Interviewer: The target is the crossover junction endodeoxyribonuclease RuvC from Alphaproteobacteria: MAKIILGIDPGLLHTGWAIIESAGQTRKYISSGVILPKVKDPLEVRLTRIFNEIIKVCETFRPDECAIEITFVNNNPTSTLLLGHARAAAIVAVGTKKIPIFEIQPNVIKKAITGSGHADKSQITSMLKILLPNAKPQTTDEADAIAIALAHSNIIRY

The starting nanobody, numbered sequentially, is: QVQLVESGGGLVQAGGSLRLSCGASGTISSIILMGWYRQASGKQRELVASINIIGIFYYADSVKGRFTISRDNAKNTVYLQMNSLKPEDTAVYYCKALIPEDDGYESYWGQGTQVTVSS

Modelled complex:
């Protein structure tokens, strides 16, 4: 059976989303985009924009599953907190549609796309163009969302 | 349609060597990635080694320095040279290839070949 997979790369400045179709052994690009909350807007307005846009994506494409990258605490506490806010807005939006959410480790994403858990951004981008030639991401956040969705679709389930 | 056929498995003593081959046949425009997976009894299938169209190699930590992946593009064949084999390498080994398809790609798998390493 075909499954529709939503991938999300959350961020307060840029939130990427992507829709991939998984049917048996076939993987195909459906759609992707980026959400750009205005930097000068108050936090709650920016988070509401992320929430509302992800709702629209879910209503348009009706994904069966959602994948999001596992968040790790980094050396910048402010950027970690802001990522957490954006991530929560996206998660809540997906959750209101009762779509199951799965977390994926960064090395699993890299392996699924390039065969190597240590691939750099340019290698990932190069492979995405070959694997999904109709995908034309305009930002790295969109490309990361595509990679997240594609990697999730490749998890072997017996 | 694309078919993958593995060969070269068998029984070997610990410390020995085997060379697996995987030939791809059928209508093939290009091969984006070819790789070897293995599945030991009662365990999940795991990636062992791969090579992709842009020249990235991968080896699982457990096989680095002992296994070497290579390919012959003229024959659409990938090889896995397995040296210094250990009983822990005992598994069914599967070849996988990613082939372009319309708006994306399709994965093809071989039937598997048994590798058994005796102590």
């Amino acid at each position: 059976m075909a499954k529709i997979i939503l991938g999300i790369d959350p961020g307060l400045l840029h939130t990427g989303w992507a829709i991939i179709e998984s049917a048996g052994q076939t993987r195909k690009y459906i759609s992707s985009g980026v959400i750009l909350p205005k930097v000068k807007d108050p936090l709650e307005v920016r988070l509401t924009r992320i929430f509302n846009e992800i709702i629209k994506v879910c209503e348009t494409f009706r994904p069966d599953e959602c994948a999001i990258e596992i968040t790790f605490v980094n050396n910048n506490p402010t950027s970690t907190l802001l990522l957490g806010h954006a991530r929560a807005a996206a998660i809540v939006a997906v959750g209101t549609k009762k779509i199951p959410i799965f977390e994926i480790q960064p090395n699993v994403i890299k392996k699924a796309i390039t065969g190597s858990g240590h691939a750099d951004k340019s290698q990932i981008t190069s492979m995405l163009k070959i694997l999904l030639p109709n995908a034309k991401p305009q930002t790295t956040d969109e490309a990361d969302a595509i990679a997240i969705a594609l990697a999730h679709s490749n998890i072997i389930r017996y | 349609q694309v078919q993958l056929v593995e060969s070269g498995g068998g029984l070997v003593q610990a410390g020995g060597s085997l060379r697996l081959s995987c030939g791809a046949s059928g209508t093939i425009s290009s091969i984006i990635l070819m790789g070897w997976y293995r599945q030991a009894s009662g365990k999940q299938r795991e990636l062992v080694a791969s090579i992709n169209i842009i020249g990235i190699f991968y080896y699982a930590d457990s096989v680095k320095g002992r296994f070497t992946i290579s390919r012959d593009n003229a024959k659409n064949t990938v090889y896995l040279q397995m040296n210094s084999l250990k009983p822990e390498d005992t598994a069914v080994y599967y070849c996988k290839a990613l082939i372009p398809e319309d708006d994306g790609y399709e994965s093809y798998w071989g039937q598997g070949t048994q590798v058994t390493v005796s102590s």

Designer: All the structures and binding effects here are computed, not measured.

Interviewer: Following I32T, L33F and L98P, how does the binder compare with the starting design?

Designer: It is predicted to bind worse, with no reliable pose. In CDR1, I32 rests on the target's helical I130 and L131, while L33 and CDR3's L98 only graze the target. Polar threonine may suit that greasy patch poorly, but a bulky phenylalanine or backbone-constraining proline could also be responsible. The starting design remains the parent.

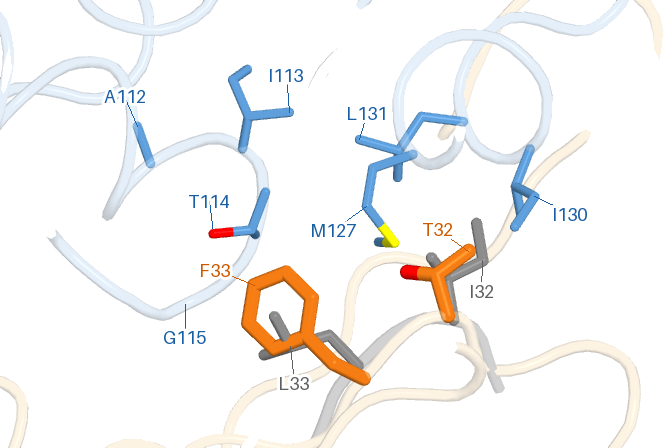
I32T and L33F near the target's T114, M127, I130 and L131, with old side chains gray, new ones orange and target residues blue. These views use one predicted model apiece and draw its polar contacts as dashes; the description keeps to bonds found in a majority of the models.

Interviewer: Suppose someone swaps in D103G and Y105F. Is that an upgrade?

Designer: Yes, a predicted upgrade, and the new parent. In CDR3, G103 gives up aspartate's packing on the target's K28 and hydrogen bond to N134. F105 loses tyrosine's hydrogen bond to the target's N154, but keeps its backbone bond with R27 and packing on R27, L131 and L150. Those lost polar contacts seem dispensable, though neither mutation can be credited alone.

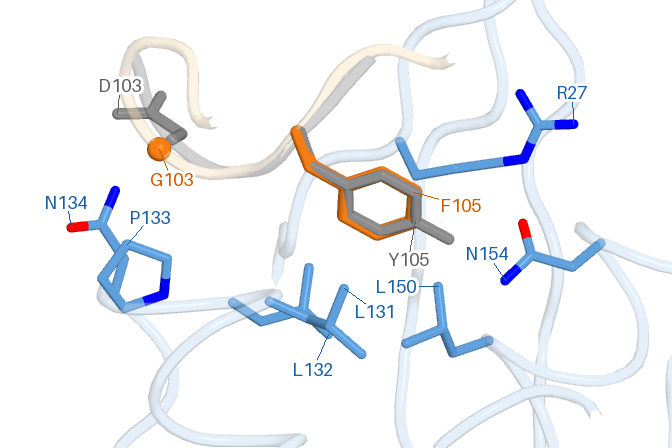
Y105F and D103G with the target's R27, L131, N134, L150 and N154.

Interviewer: How does a trial of N52H, F105Y and S107Y look?

Designer: Poor: predicted binding deteriorates sharply, and no dependable pose emerges. In the parent, CDR2's N52 hydrogen-bonds to the backbone of the target's T114 and touches M127, while CDR3's S107 pairs backbones with the target's Q25. The starting design accommodates Y105, so I suspect the new rings at 52 or 107.

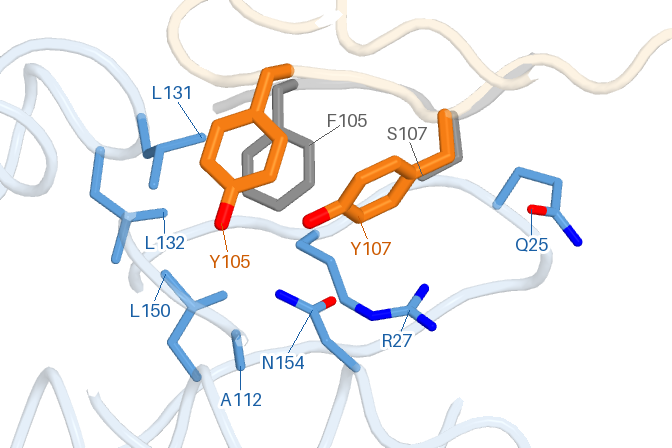
F105Y and S107Y, laid onto the parent's pose, near the target's Q25, R27, L131 and L150.

Interviewer: Is the F105W variant a stronger binder?

Designer: No, it is predicted to be much weaker, and cannot be placed with confidence. The site formed by the target's R27, L131 and L150 accepts phenylalanine or tyrosine, so tryptophan's double ring is probably too large.

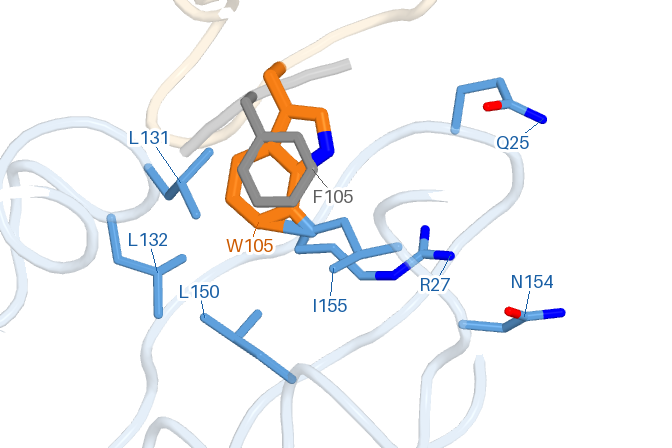
F105W beside the target's R27, L131 and L150.

Interviewer: Is N52G likely to strengthen binding?

Designer: No, the prediction is far weaker binding and an uncertain pose. Glycine has no side chain to hydrogen-bond to the target's T114 backbone or lean on M127. Asparagine's compact amide appears to position CDR2, which would also fit the earlier trial containing histidine.

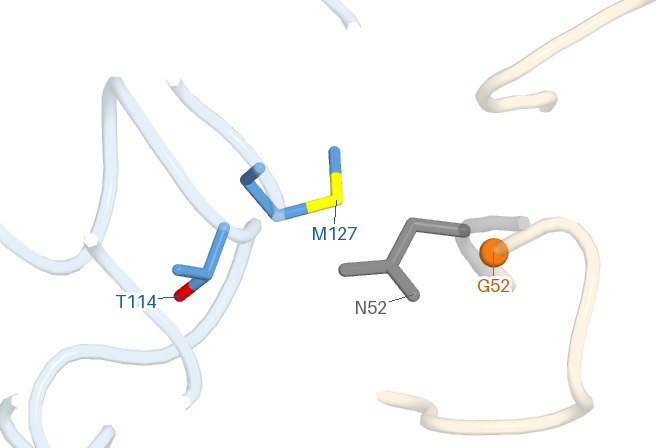
N52G, laid onto the parent's pose, with the target's T114 and M127.

Interviewer: Do Y58H and G103A undermine what the parent does well?

Designer: Yes, severely in the prediction, leaving no trustworthy pose. CDR2's Y58 hydrogen-bonds to the target's K111 and lies against K111 and G115, and histidine may be too short to do the same. Alanine could also alter the turn at G103, so the cause is unresolved.

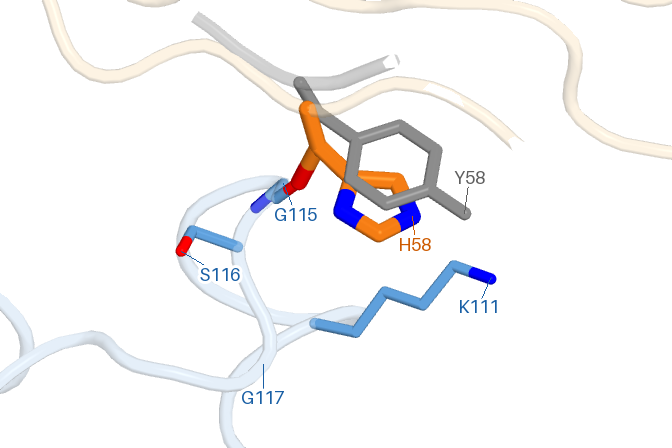
Y58H near the target's K111, G115 and S116.

Interviewer: Following G104Q, how does the binder compare with the parent?

Designer: Its computed binding is far worse, without a convincing pose. CDR3's G104 only brushes the target around R27, K28 and L131, so lost contacts explain little. Perhaps there is no room for a side chain, or the loop needs a bend that glycine makes easily.

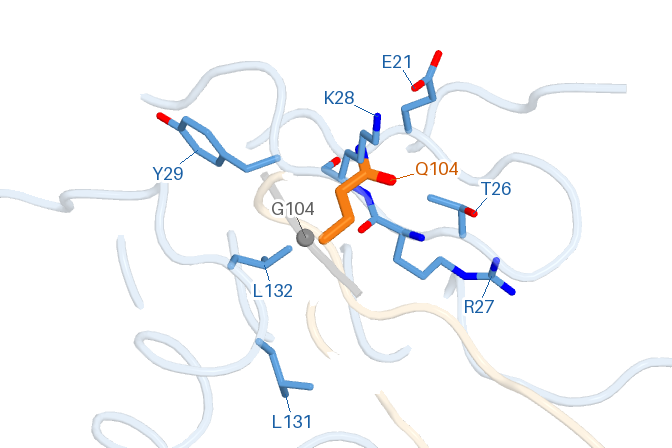
G104Q, laid onto the parent's pose, near the target's R27, K28 and L131.

Interviewer: Would swapping in I53L be an upgrade?

Designer: No, a large predicted downgrade, with the pose left in doubt. CDR2's I53 sits against the target's I130. Leucine is just as hydrophobic but branches farther from the backbone, so shape presumably matters here.

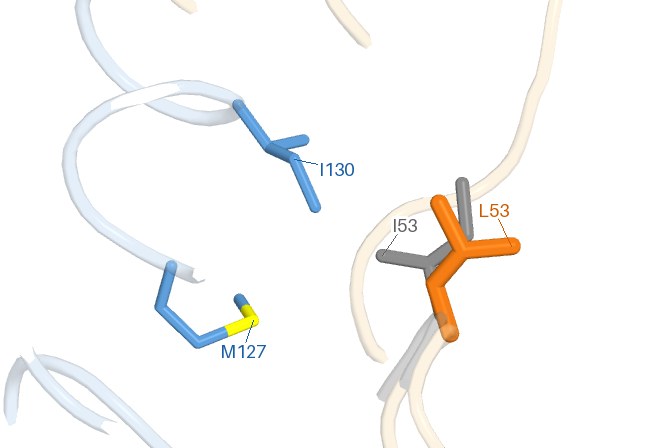
I53L beside the target's M127 and I130.

Interviewer: How does L33V look?

Designer: Poor: modelled binding falls steeply, and no pose is credible. L33 has no consistent target contact in the parent, so the contacts don't explain this. The smaller valine might leave the binder's own loops less well supported.

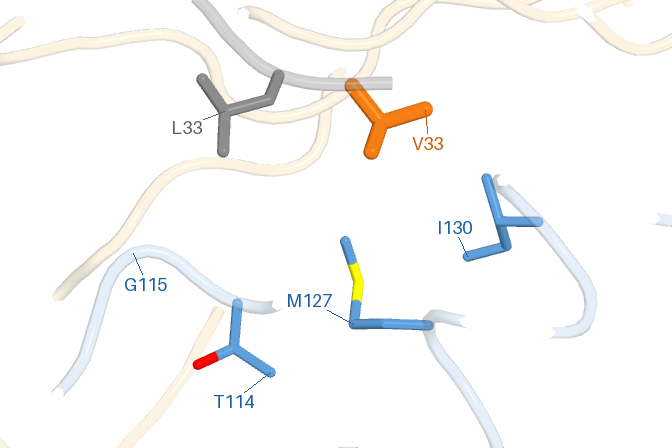
L33V near the target's T114, G115, M127 and I130.

Interviewer: Is the E106R variant a stronger binder?

Designer: Yes, predicted to be much stronger, and it becomes the parent. In CDR3, glutamate lies against the target's Q25, whereas arginine also reaches T26. Elsewhere, the binder's I56 gains contact with the target's G115, while Y58 loses that contact and its hydrogen bond to K111. Longer reach may help, as may removing a negative charge, though no new salt bridge appears.

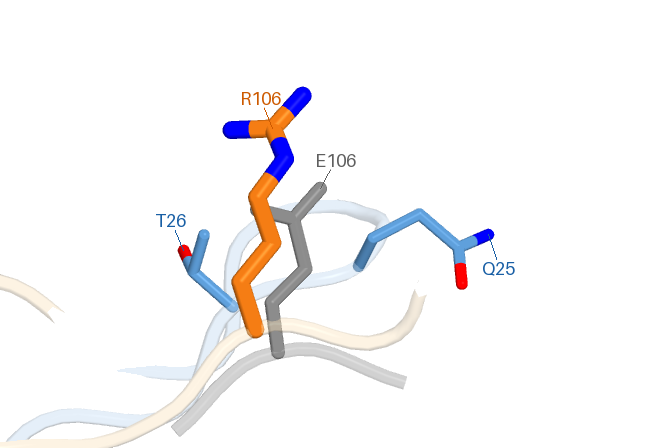
E106R with the target's Q25 and T26.

Interviewer: Is R106F likely to strengthen binding?

Designer: No, it is expected to weaken it greatly. Phenylalanine still touches the target's Q25 and T26, and the binder's D102 even gains a salt bridge with K28. However, the binder's K96 loses its hydrogen bond to the target's I155 backbone. Covering these polar residues is apparently insufficient; arginine's charge or flexibility may matter.

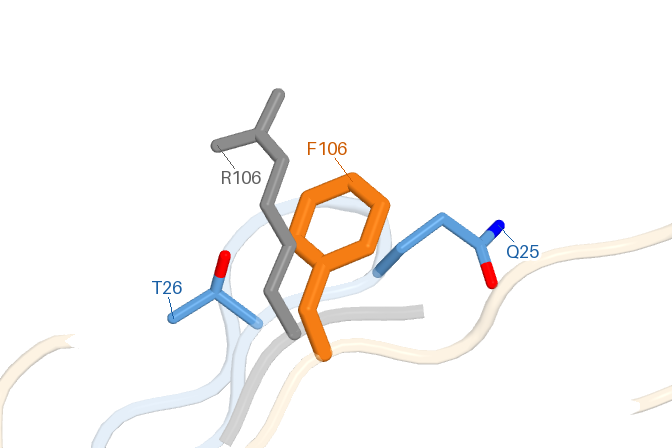
R106F with the target's Q25 and T26.

Interviewer: Do L33I and K96R undermine the parent's binding?

Designer: No, they are predicted to build on it, and both carry forward. L33 only grazes the target's I156, but I33 packs against both I156 and M127. At the base of CDR3, R96 keeps lysine's hydrogen bond to the target's I155 backbone and adds packing on that residue. The binder's L98 also settles against I156, and S107 gains another hydrogen bond to Q25. Closer hydrophobic packing is a plausible reason, but the mutations aren't tested separately.

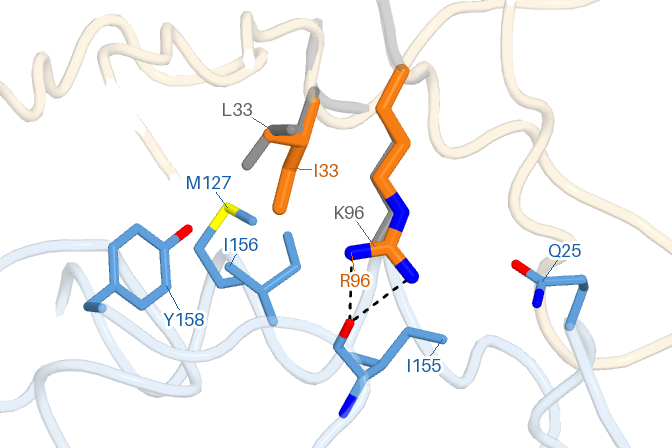
K96R and L33I with the target's Q25, M127, I155 and I156.

Interviewer: Following L98K and G103R, how does the binder compare?

Designer: It binds far worse in the prediction, with no reliable placement. L98 nestles against the target's I155 and I156, an unwelcoming spot for lysine's charge. Arginine at 103 also puts bulk and positive charge near the target's K28. Either could be the cause.

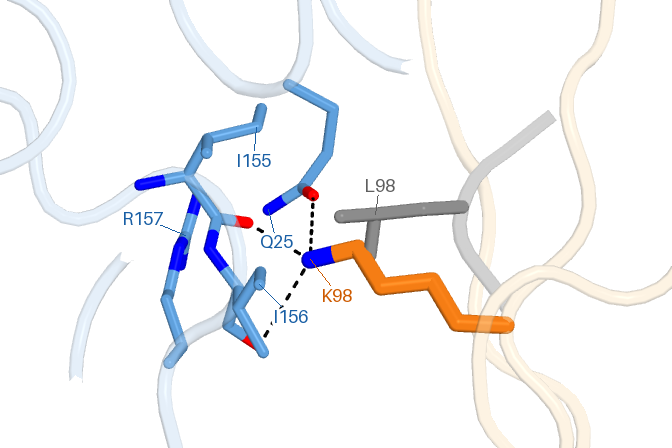
L98K near the target's I155, I156 and R157.

Interviewer: Suppose someone swaps in S50T, I54L and S107G. Is that an upgrade?

Designer: Yes, a computed upgrade, giving a new parent. In CDR2, T50 packs on the target's Y158, which serine hardly reaches, and L54 adds the target's S126 to isoleucine's contacts with Q123 and M127. G107 keeps the backbone bond with the target's Q25 but sheds serine's other contacts there. The binder's R96 now hydrogen-bonds to Q25, while framework W109 stops doing so. The added packing may help, though the credit can't be divided.

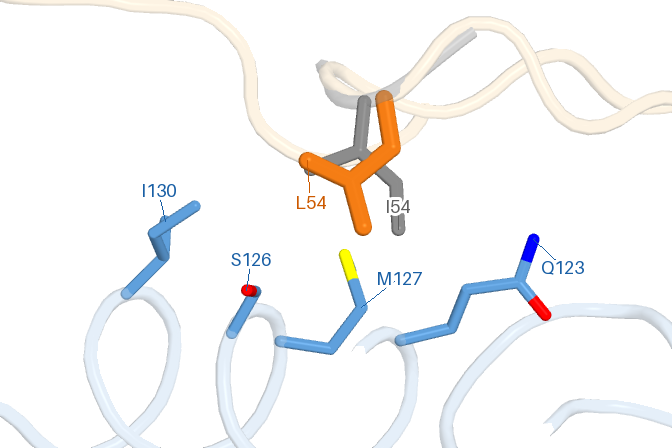
I54L along the target's Q123, S126 and M127.

Interviewer: How does G107T look?

Designer: Poor: predicted binding deteriorates, so the parent stays. The backbone bond with the target's Q25 survives, but contacts shift elsewhere. The binder's L47 and T50 lose their packing on Y158, and I33 leaves I156. New contacts with the target's T114, G115 and M127 apparently don't compensate. Since glycine and serine both fit at 107, threonine's branch may nudge the binder aside.

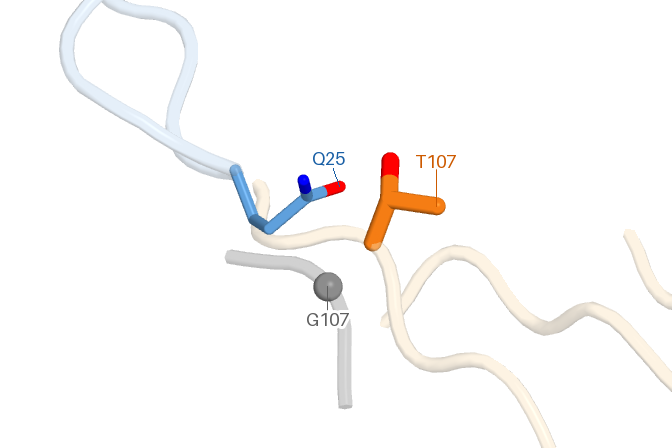
G107T beside the target's Q25.

Interviewer: Which design comes out best overall?

Designer: The one carrying L33I, S50T, I54L, K96R, D103G, Y105F, E106R and S107G. It is predicted to bind far better than the starting design, with a confidently modelled interface.

Its sequence is: QVQLVESGGGLVQAGGSLRLSCGASGTISSIIIMGWYRQASGKQRELVATINILGIFYYADSVKGRFTISRDNAKNTVYLQMNSLKPEDTAVYYCRALIPEDGGFRGYWGQGTQVTVSS

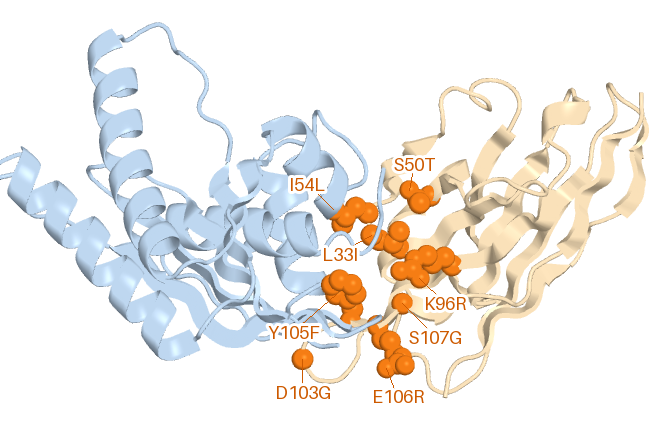
The final complex, with the target pale blue, the binder pale orange and side chains that differ from the start as orange spheres.

Interviewer: What does this target want from a binder?

Designer: The predictions favor well-fitted aliphatic side chains at binder positions 32, 33, 53, 54 and 56, covering the target's helical surface around T114, Q123, M127, I130 and L131. Among them, the binder's N52 supplies a hydrogen bond to T114's backbone. At the target's C-terminal end, the binder's L98 covers I155 and I156, while L47, T50 and Y58 gather around Y158.

In CDR3, they favor phenylalanine at 105 against the target's L131 and L150, with the backbones of 105 and 107 bonding to the target's R27 and Q25. Arginine suits 106, beside the target's Q25 and T26, and 96, bonding to Q25 and I155. The binder's D102 pairs with the target's K28. Glycine is favored at 104 and, on less direct evidence, at 103 and 107.

The changes to avoid are tryptophan at 105, phenylalanine at 106, glutamine at 104, threonine at 107 and glycine at 52. Even conservative swaps need care, since I53L and L33V each sharply reduce predicted binding.